# A minibinder for a DUF1492 domain-containing protein

The starting design is a 94-residue minibinder that lays its β-strands across the helices of its target, a DUF1492 domain-containing protein.

Target sequence: MTKKELQRIYLLDLRISADIKELEKLNSLKYSIRSPSDFGEKVQSSVRNDNDLIEKIVDLETKINRNISELINLREDYKKKISDVDEEYGILLNLRYIQCLKWHEIAKIMHRSVEMIYKMHGKALNLIKDL

Starting binder: SSADEIFERLRRNYRQLQTSPNIINIVARLKDAEIDALRGAPEADIRVGDLTALAMPVGSALLIITVSSSGRPIKRLSDEEADELIRKAIEALQ

Modelled complex:
Amino acid sequence: MTKKELQRIYLLDLRISADIKELEKLNSLKYSIRSPSDFGEKVQSSVRNDNDLIEKIVDLETKINRNISELINLREDYKKKISDVDEEYGILLNLRYIQCLKWHEIAKIMHRSVEMIYKMHGKALNLIKDL
Amino acid sequence: SSADEIFERLRRNYRQLQTSPNIINIVARLKDAEIDALRGAPEADIRVGDLTALAMPVGSALLIITVSSSGRPIKRLSDEEADELIRKAIEALQ
Repeated sequence: MTKKELQRIYLLDLRISADIKELEKLNSLKYSIRSPSDFGEKVQSSVRNDNDLIEKIVDLETKINRNISELINLREDYKKKISDVDEEYGILLNLRYIQCLKWHEIAKIMHRSVEMIYKMHGKALNLIKDL
Repeated sequence: SSADEIFERLRRNYRQLQTSPNIINIVARLKDAEIDALRGAPEADIRVGDLTALAMPVGSALLIITVSSSGRPIKRLSDEEADELIRKAIEALQ
């Protein structure tokens, strides 16, 4: 396994999180746009392109669902591949690439300095290089 | 309590996303304090009736990936089913 392959879970996690945030914004906009005016809507002002906004929402939902499915599959595949790694290095890889924790969070959990975690990470990548 | 507050906010602020005929995802954005509160486990298996689900935080969101244990299609979760899944996810992840 390469570092690039491991980073795919992390990048999917970030993309899903960002897309969920965008979906929340689009849905809020949908309800705001659909609010009636005080009185007498102009034809042009009342003819909003609801279909374009709805299509963006559906497209984003589809993308999120596809990425969730890929994330679950990759997590399961990577758990299997790292299960035979030396216990401490396997734990670090799981915390970083499966659980997507930040380096300082990993350091707290493992009771190590961040500098030591970086060292261990380099060694862990070498252990899995040919998996 | 923070668990009750998280539950009340999430039950009013989630979406159901259909992944396939057999899989529905509950998706809810978490506030920073809620992310911190839901770090007790990286993921949790939960059950509600014949529904089985995997609950996990992803970045700043809570995901609950839900299937029927029998493999039957799921068109939409009822409000009661979604509420119970959200409650159990919070209990399991804090």

The strands cover a hydrophobic patch that includes target I16, I20, I68, L71 and I72, while the binder's loops reach polar and charged residues around it. Every structure here, and every gain, loss or neutral result, is computed rather than measured. Each candidate is built from and compared with the parent, the best design so far.

## I65H

Binder I65, on strand 5, rests against target I72. With histidine here, the predicted hold on the target is much tighter, and this candidate becomes the parent. H65 touches the same target isoleucine, so the contacts do not explain the gain. A more polar side chain may suit the surroundings better.

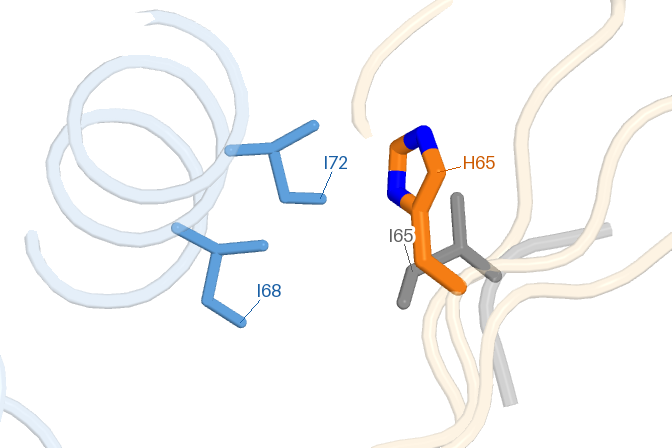
I65H beside target I68 and I72, with the old side chain gray, the new one orange and target residues blue. Each close-up shows one of several predicted models, with close polar atoms joined by dashes; a bond that most other predictions lack is treated as absent in the text.

## V58H

Binder V58, on strand 4, sits against target D13, I16 and L71. With V58H, the modelled grip is worse. Histidine hydrogen-bonds to target D13 but leaves I16, and the pose shifts. Binder G59 and S60 lose their backbone hydrogen bonds to target D13 and S17, which probably outweighs the new bond.

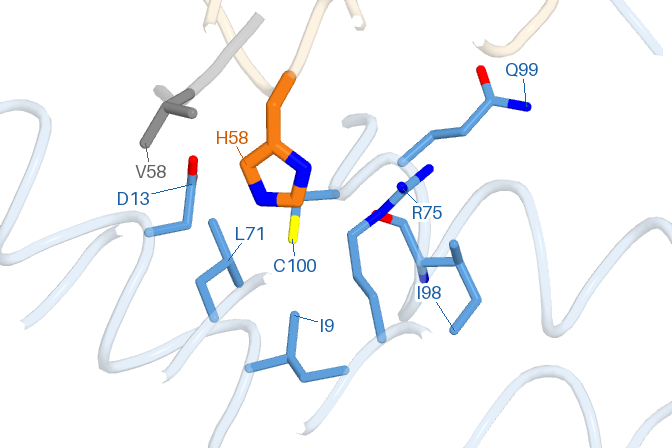
V58H with target residues including D13, L71 and R75.

## V58I

Isoleucine adds one carbon to the same valine, beside target D13, I16 and L71. Predicted affinity is far lower than the parent's. No reliable binding pose emerges, which suggests that this site depends on shape as well as hydrophobicity.

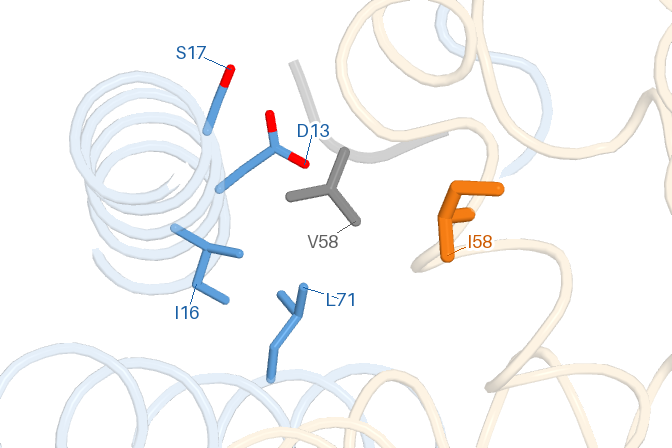
V58I overlaid on the parent's pose, with target D13, I16, S17 and L71.

## L63A

Binder L63, on strand 5, contacts target I68. Trimming it to alanine is a large predicted loss for binding. The binder cannot be placed with confidence, plausibly because a methyl group leaves a gap in the hydrophobic interface.

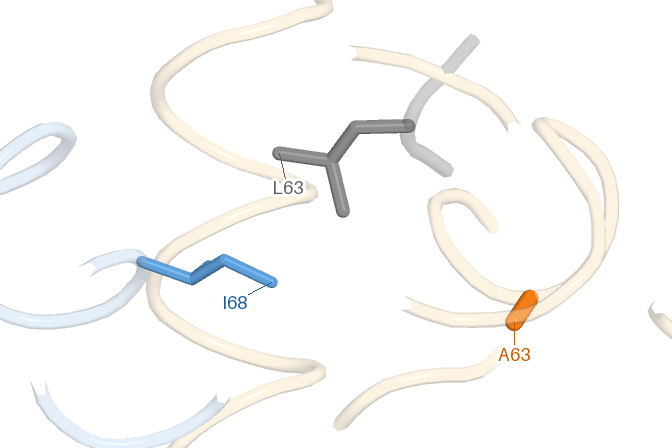
L63A overlaid on the parent's pose, with target I68.

## N25M

Binder N25, on strand 2, hydrogen-bonds to target N65 and touches I68. N25M is expected to lower affinity sharply. Methionine still touches target I68 but cannot replace the amide's hydrogen bond, a likely cause of the loss. Binder L17 also parts from target I64, and binder S60 loses a hydrogen bond to target S17.

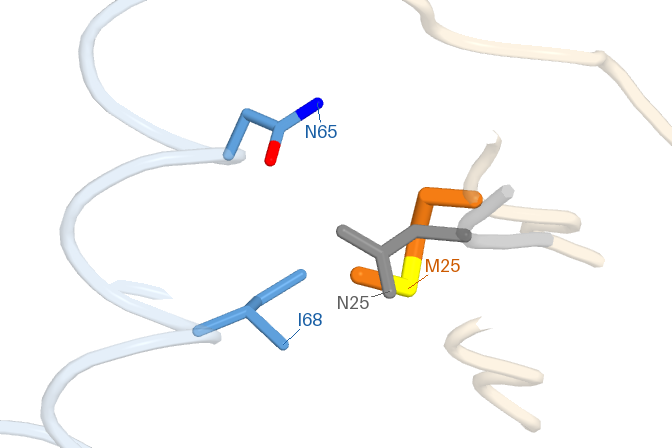
N25M beside target N65 and I68.

## T19A

Binder T19, on strand 1, leans on target N65. With alanine in its place, binding is predicted to improve, and the parent now carries I65H/T19A. A19 keeps that contact, while binder R29 gains one with target I20 and binder S60 loses its side-chain hydrogen bond to target S17. The smaller residue may let the sheet settle better.

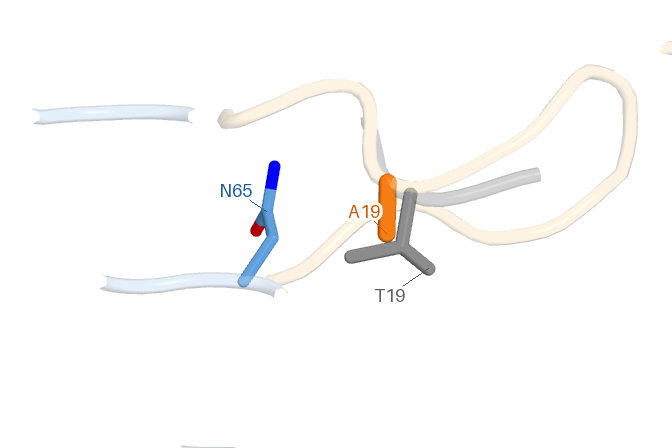
T19A beside target N65.

## A61L

Binder A61, on strand 5, lies against target I20. Changing it to leucine makes the predicted hold much looser. No dependable pose is found, perhaps because the sheet lies too close to the target helix here to admit a bulky side chain.

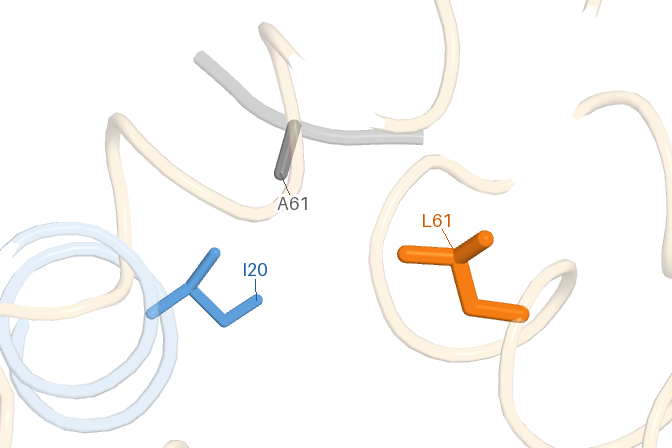
A61L overlaid on the parent's pose, with target I20.

## V58Y

Tyrosine replaces the binder valine that touches target D13, I16 and L71. This candidate is predicted to grip worse. Y58 keeps those partners, reaches target R75 and makes a backbone hydrogen bond to target S17. However, binder P42 and S60 lose their own backbone bonds to those two residues, so accommodating the ring may disturb the loops.

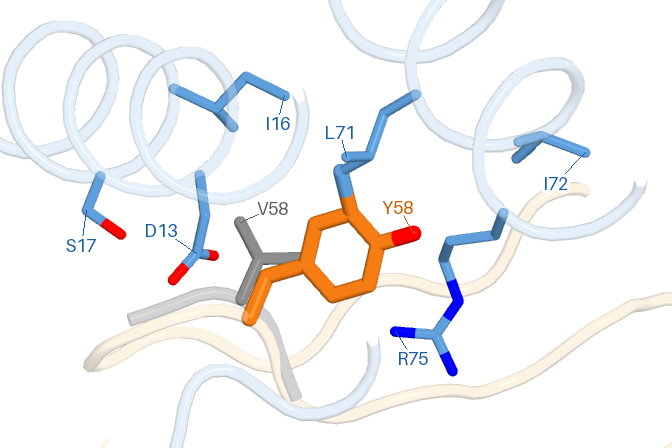
V58Y with target residues including D13, S17, L71 and R75.

## V58R

Arginine puts a positive charge where binder V58 meets target D13, I16 and L71. Computed affinity is lower than the parent's. R58 forms a salt bridge with target D13 and a hydrogen bond to the backbone of target I98, but lies near the positive target R75. The pose shifts, and losing the hydrophobic contacts and binder G59's backbone bond probably costs more than the bridge returns.

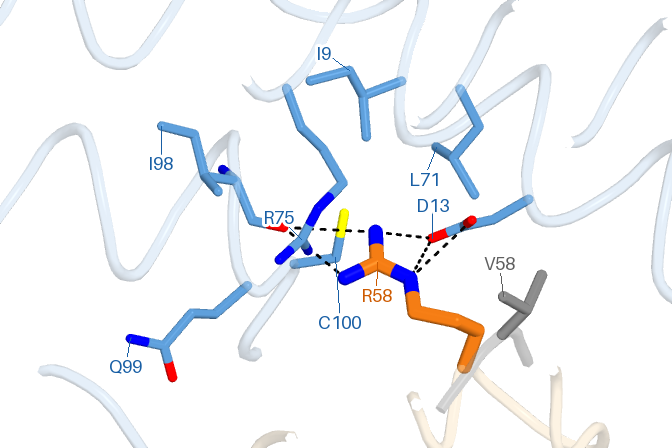
V58R with target residues including D13, R75 and I98.

## I90V

Binder I90, in helix 3, has no lasting contact with the target. Shortening it to valine is a predicted non-event for binding, and the parent stays. V90 also makes no lasting contact, consistent with a position away from the interface.

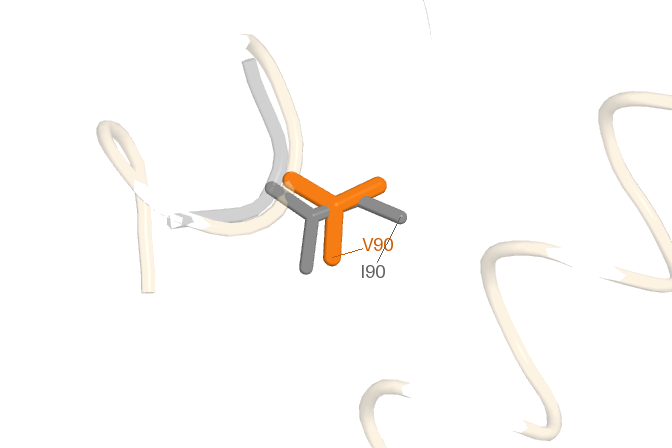
I90V, with no target residue near enough to draw.

## L17I

Binder L17, on strand 1, touches target E61 and I64. L17I is expected to leave affinity about the same, and it is not kept. Isoleucine retains target E61 and trades target I64 for L23, apparently an even exchange of hydrophobic partners.

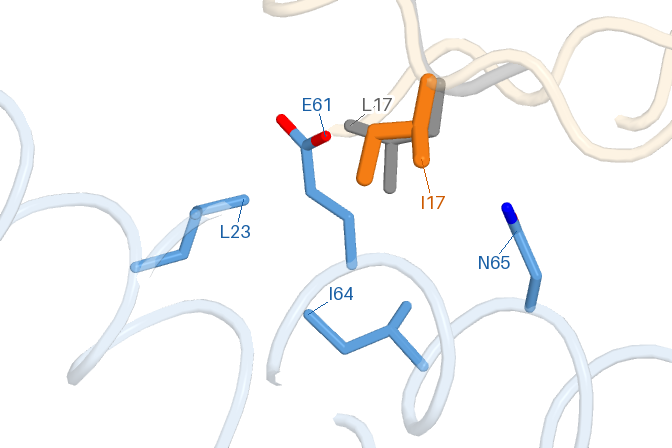
L17I among target L23, E61, I64 and N65.

## V27E

Binder V27, on strand 2, presses against target I20. With glutamate there, binding is predicted to be badly compromised. The complex has no convincing pose, probably because burying a carboxylate among hydrophobic side chains strips away its water without supplying a partner.

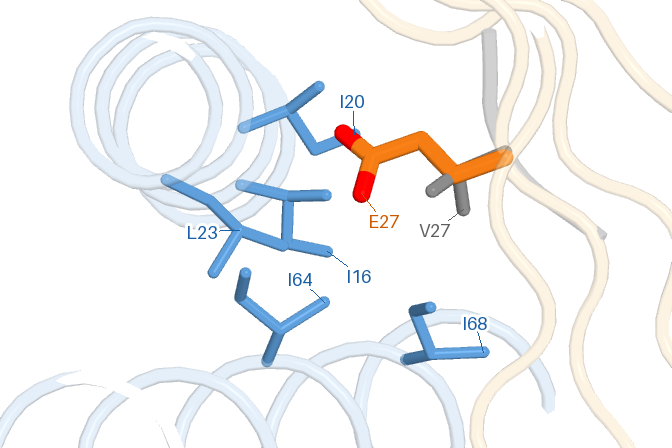
V27E overlaid on the parent's pose, with target I16, I20, L23, I64 and I68.

## E43D

Binder E43, in a loop, forms salt bridges with target R75 and K79. The change to aspartate leaves the computed hold far looser, with no reliable pose. Aspartate keeps the charge but is one carbon shorter, so reach seems to matter here.

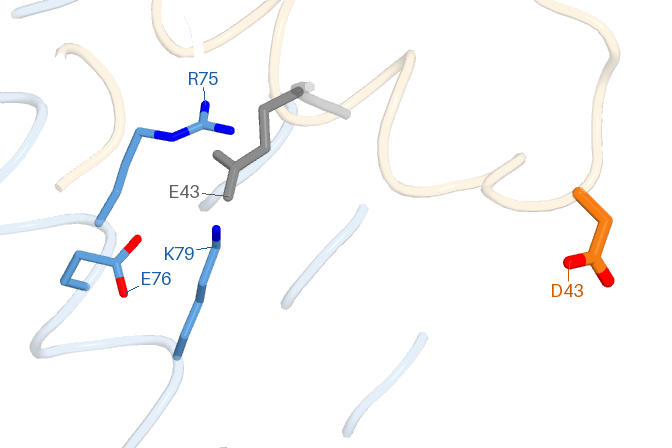
E43D overlaid on the parent's pose, with target R75, E76 and K79.

## R29M

Binder R29, on strand 2, lies along target I20, K21 and E24, forming a salt bridge with the last. With R29M, the modelled grip is about the same, and the parent is retained. Methionine touches the same residues. Losing the bridge may be offset by removing the repulsion from target K21.

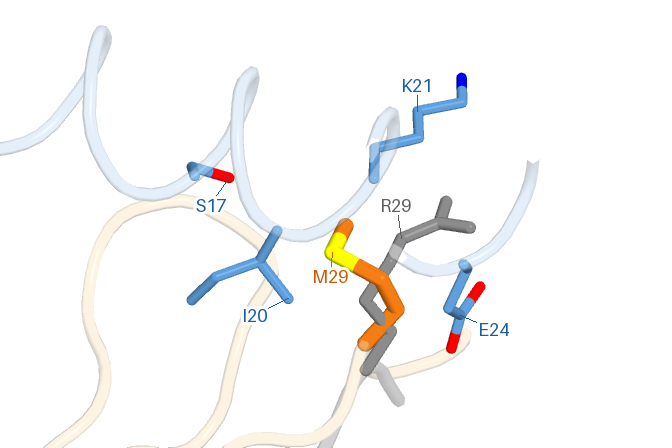
R29M beside target S17, I20, K21 and E24.

## G59H

Binder G59, in a loop, hydrogen-bonds through its backbone to target D13. The histidine candidate has far lower predicted affinity, and its placement on the target is uncertain. The loop may need glycine's backbone freedom, or may have no room for a side chain.

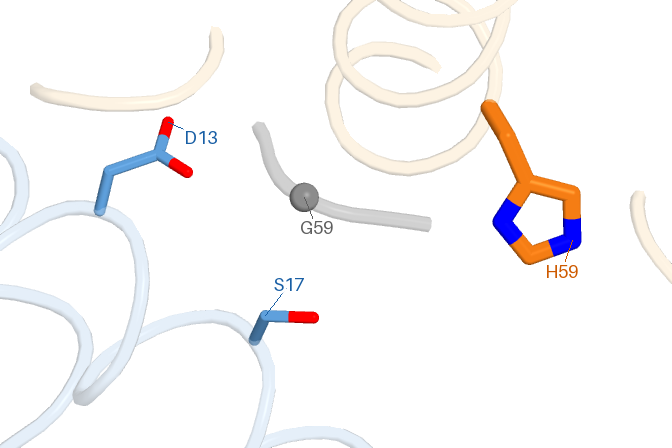
G59H overlaid on the parent's pose, with target D13 and S17.

## P42G

Binder P42, in a loop, touches target Q99 and makes a backbone hydrogen bond to target R75. P42G is roughly neutral for predicted binding and is not carried forward. Glycine only grazes both residues, which suggests that these contacts contribute little.

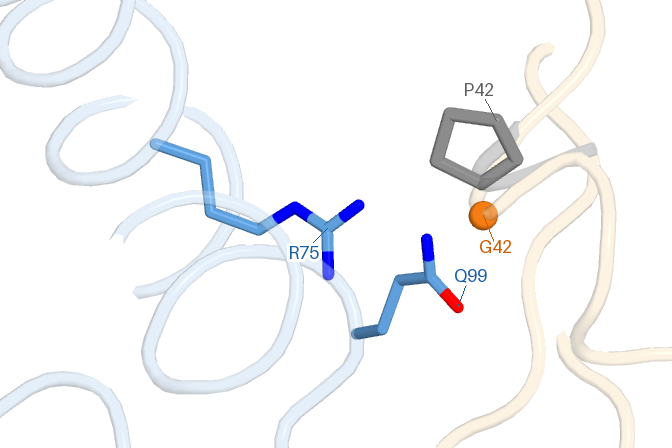
P42G beside target R75 and Q99.

## L17Y

Tyrosine replaces binder L17 where it meets target E61 and I64. This mutation is expected to lower affinity greatly. Y17 touches target L23 and E61, as isoleucine does, but binder A19 and N25 lose their packing against target N65 and I68, respectively. The larger ring may prop this part of the sheet away from the helix.

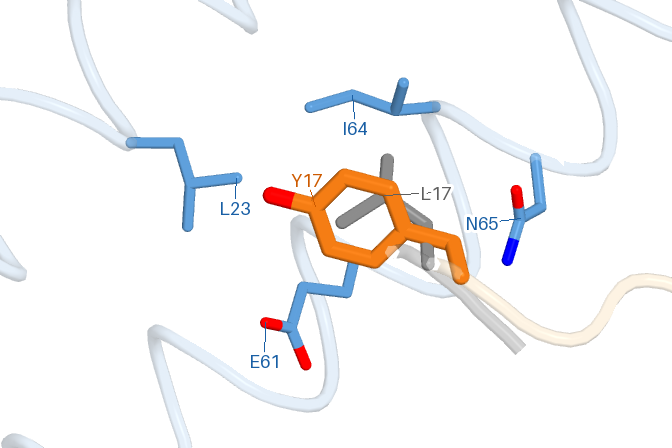
L17Y among target L23, E61, I64 and N65.

## G59Y

Tyrosine replaces the binder glycine whose backbone bonds to target D13. Binding is predicted to suffer severely. As with histidine, no trustworthy pose appears, again pointing to a loop with little tolerance for a bulky residue.

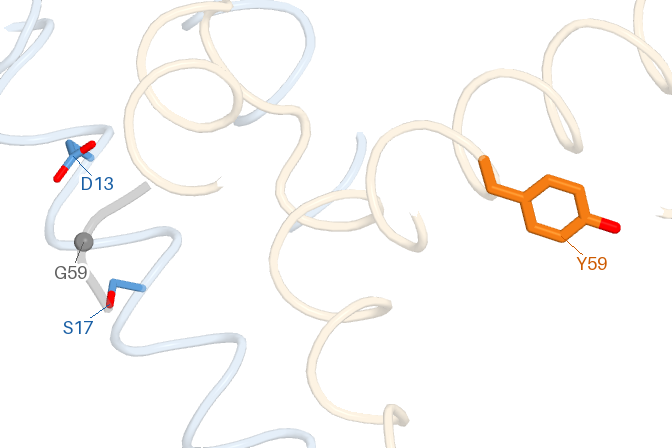
G59Y overlaid on the parent's pose, with target D13 and S17.

## V58D

Aspartate brings a negative charge to the site where binder V58 contacts target D13, I16 and L71. The predicted hold becomes much looser, and the pose is unresolved. Repulsion from target D13 and lost hydrophobic packing are both plausible causes.

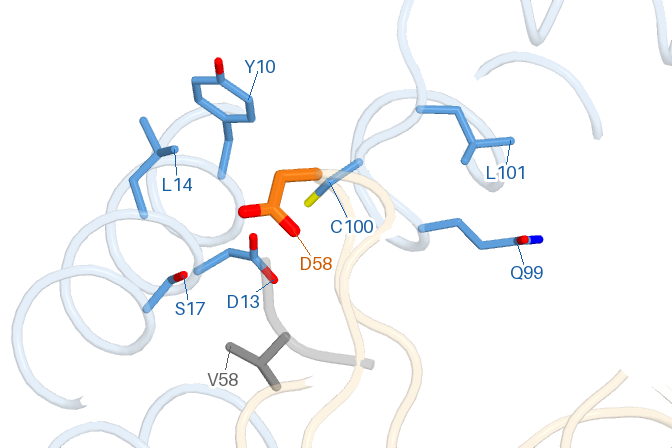
V58D overlaid on the parent's pose, with target residues including D13, L14 and S17.

## The resulting design

The best design carries I65H/T19A and is predicted to bind far better than the start, with a confidently modelled interface.

Final binder: SSADEIFERLRRNYRQLQASPNIINIVARLKDAEIDALRGAPEADIRVGDLTALAMPVGSALLIHTVSSSGRPIKRLSDEEADELIRKAIEALQ

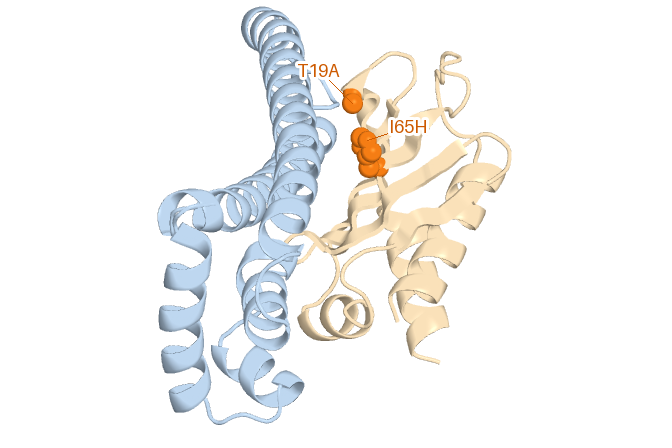
The final complex, with the target pale blue, the binder pale orange and the I65H/T19A side chains as orange spheres.

## What this target wants from a binder

The predictions favor a sheet that fits closely over the target's hydrophobic patch: binder V27 and a small A61 against target I20, binder L63 against target I68, and binder V58 against target I16 and L71. Valine outranks every replacement tried at binder position 58. Histidine is strongly preferred to isoleucine at binder position 65, and alanine is preferred to threonine at 19, while 17 accepts leucine or isoleucine.

The favored polar contacts join binder N25 to target N65, the backbone of binder G59 to target D13, and binder E43, with glutamate's full reach, to target R75 and K79. Binder positions 29, 42 and 90 each tolerate the one mutation tried.

In the binder, the predictions argue against charge at 27 or 58, bulky residues at 59 or 61, tyrosine at 17, shorter side chains at 43 or 63, and giving up the hydrogen bond at 25.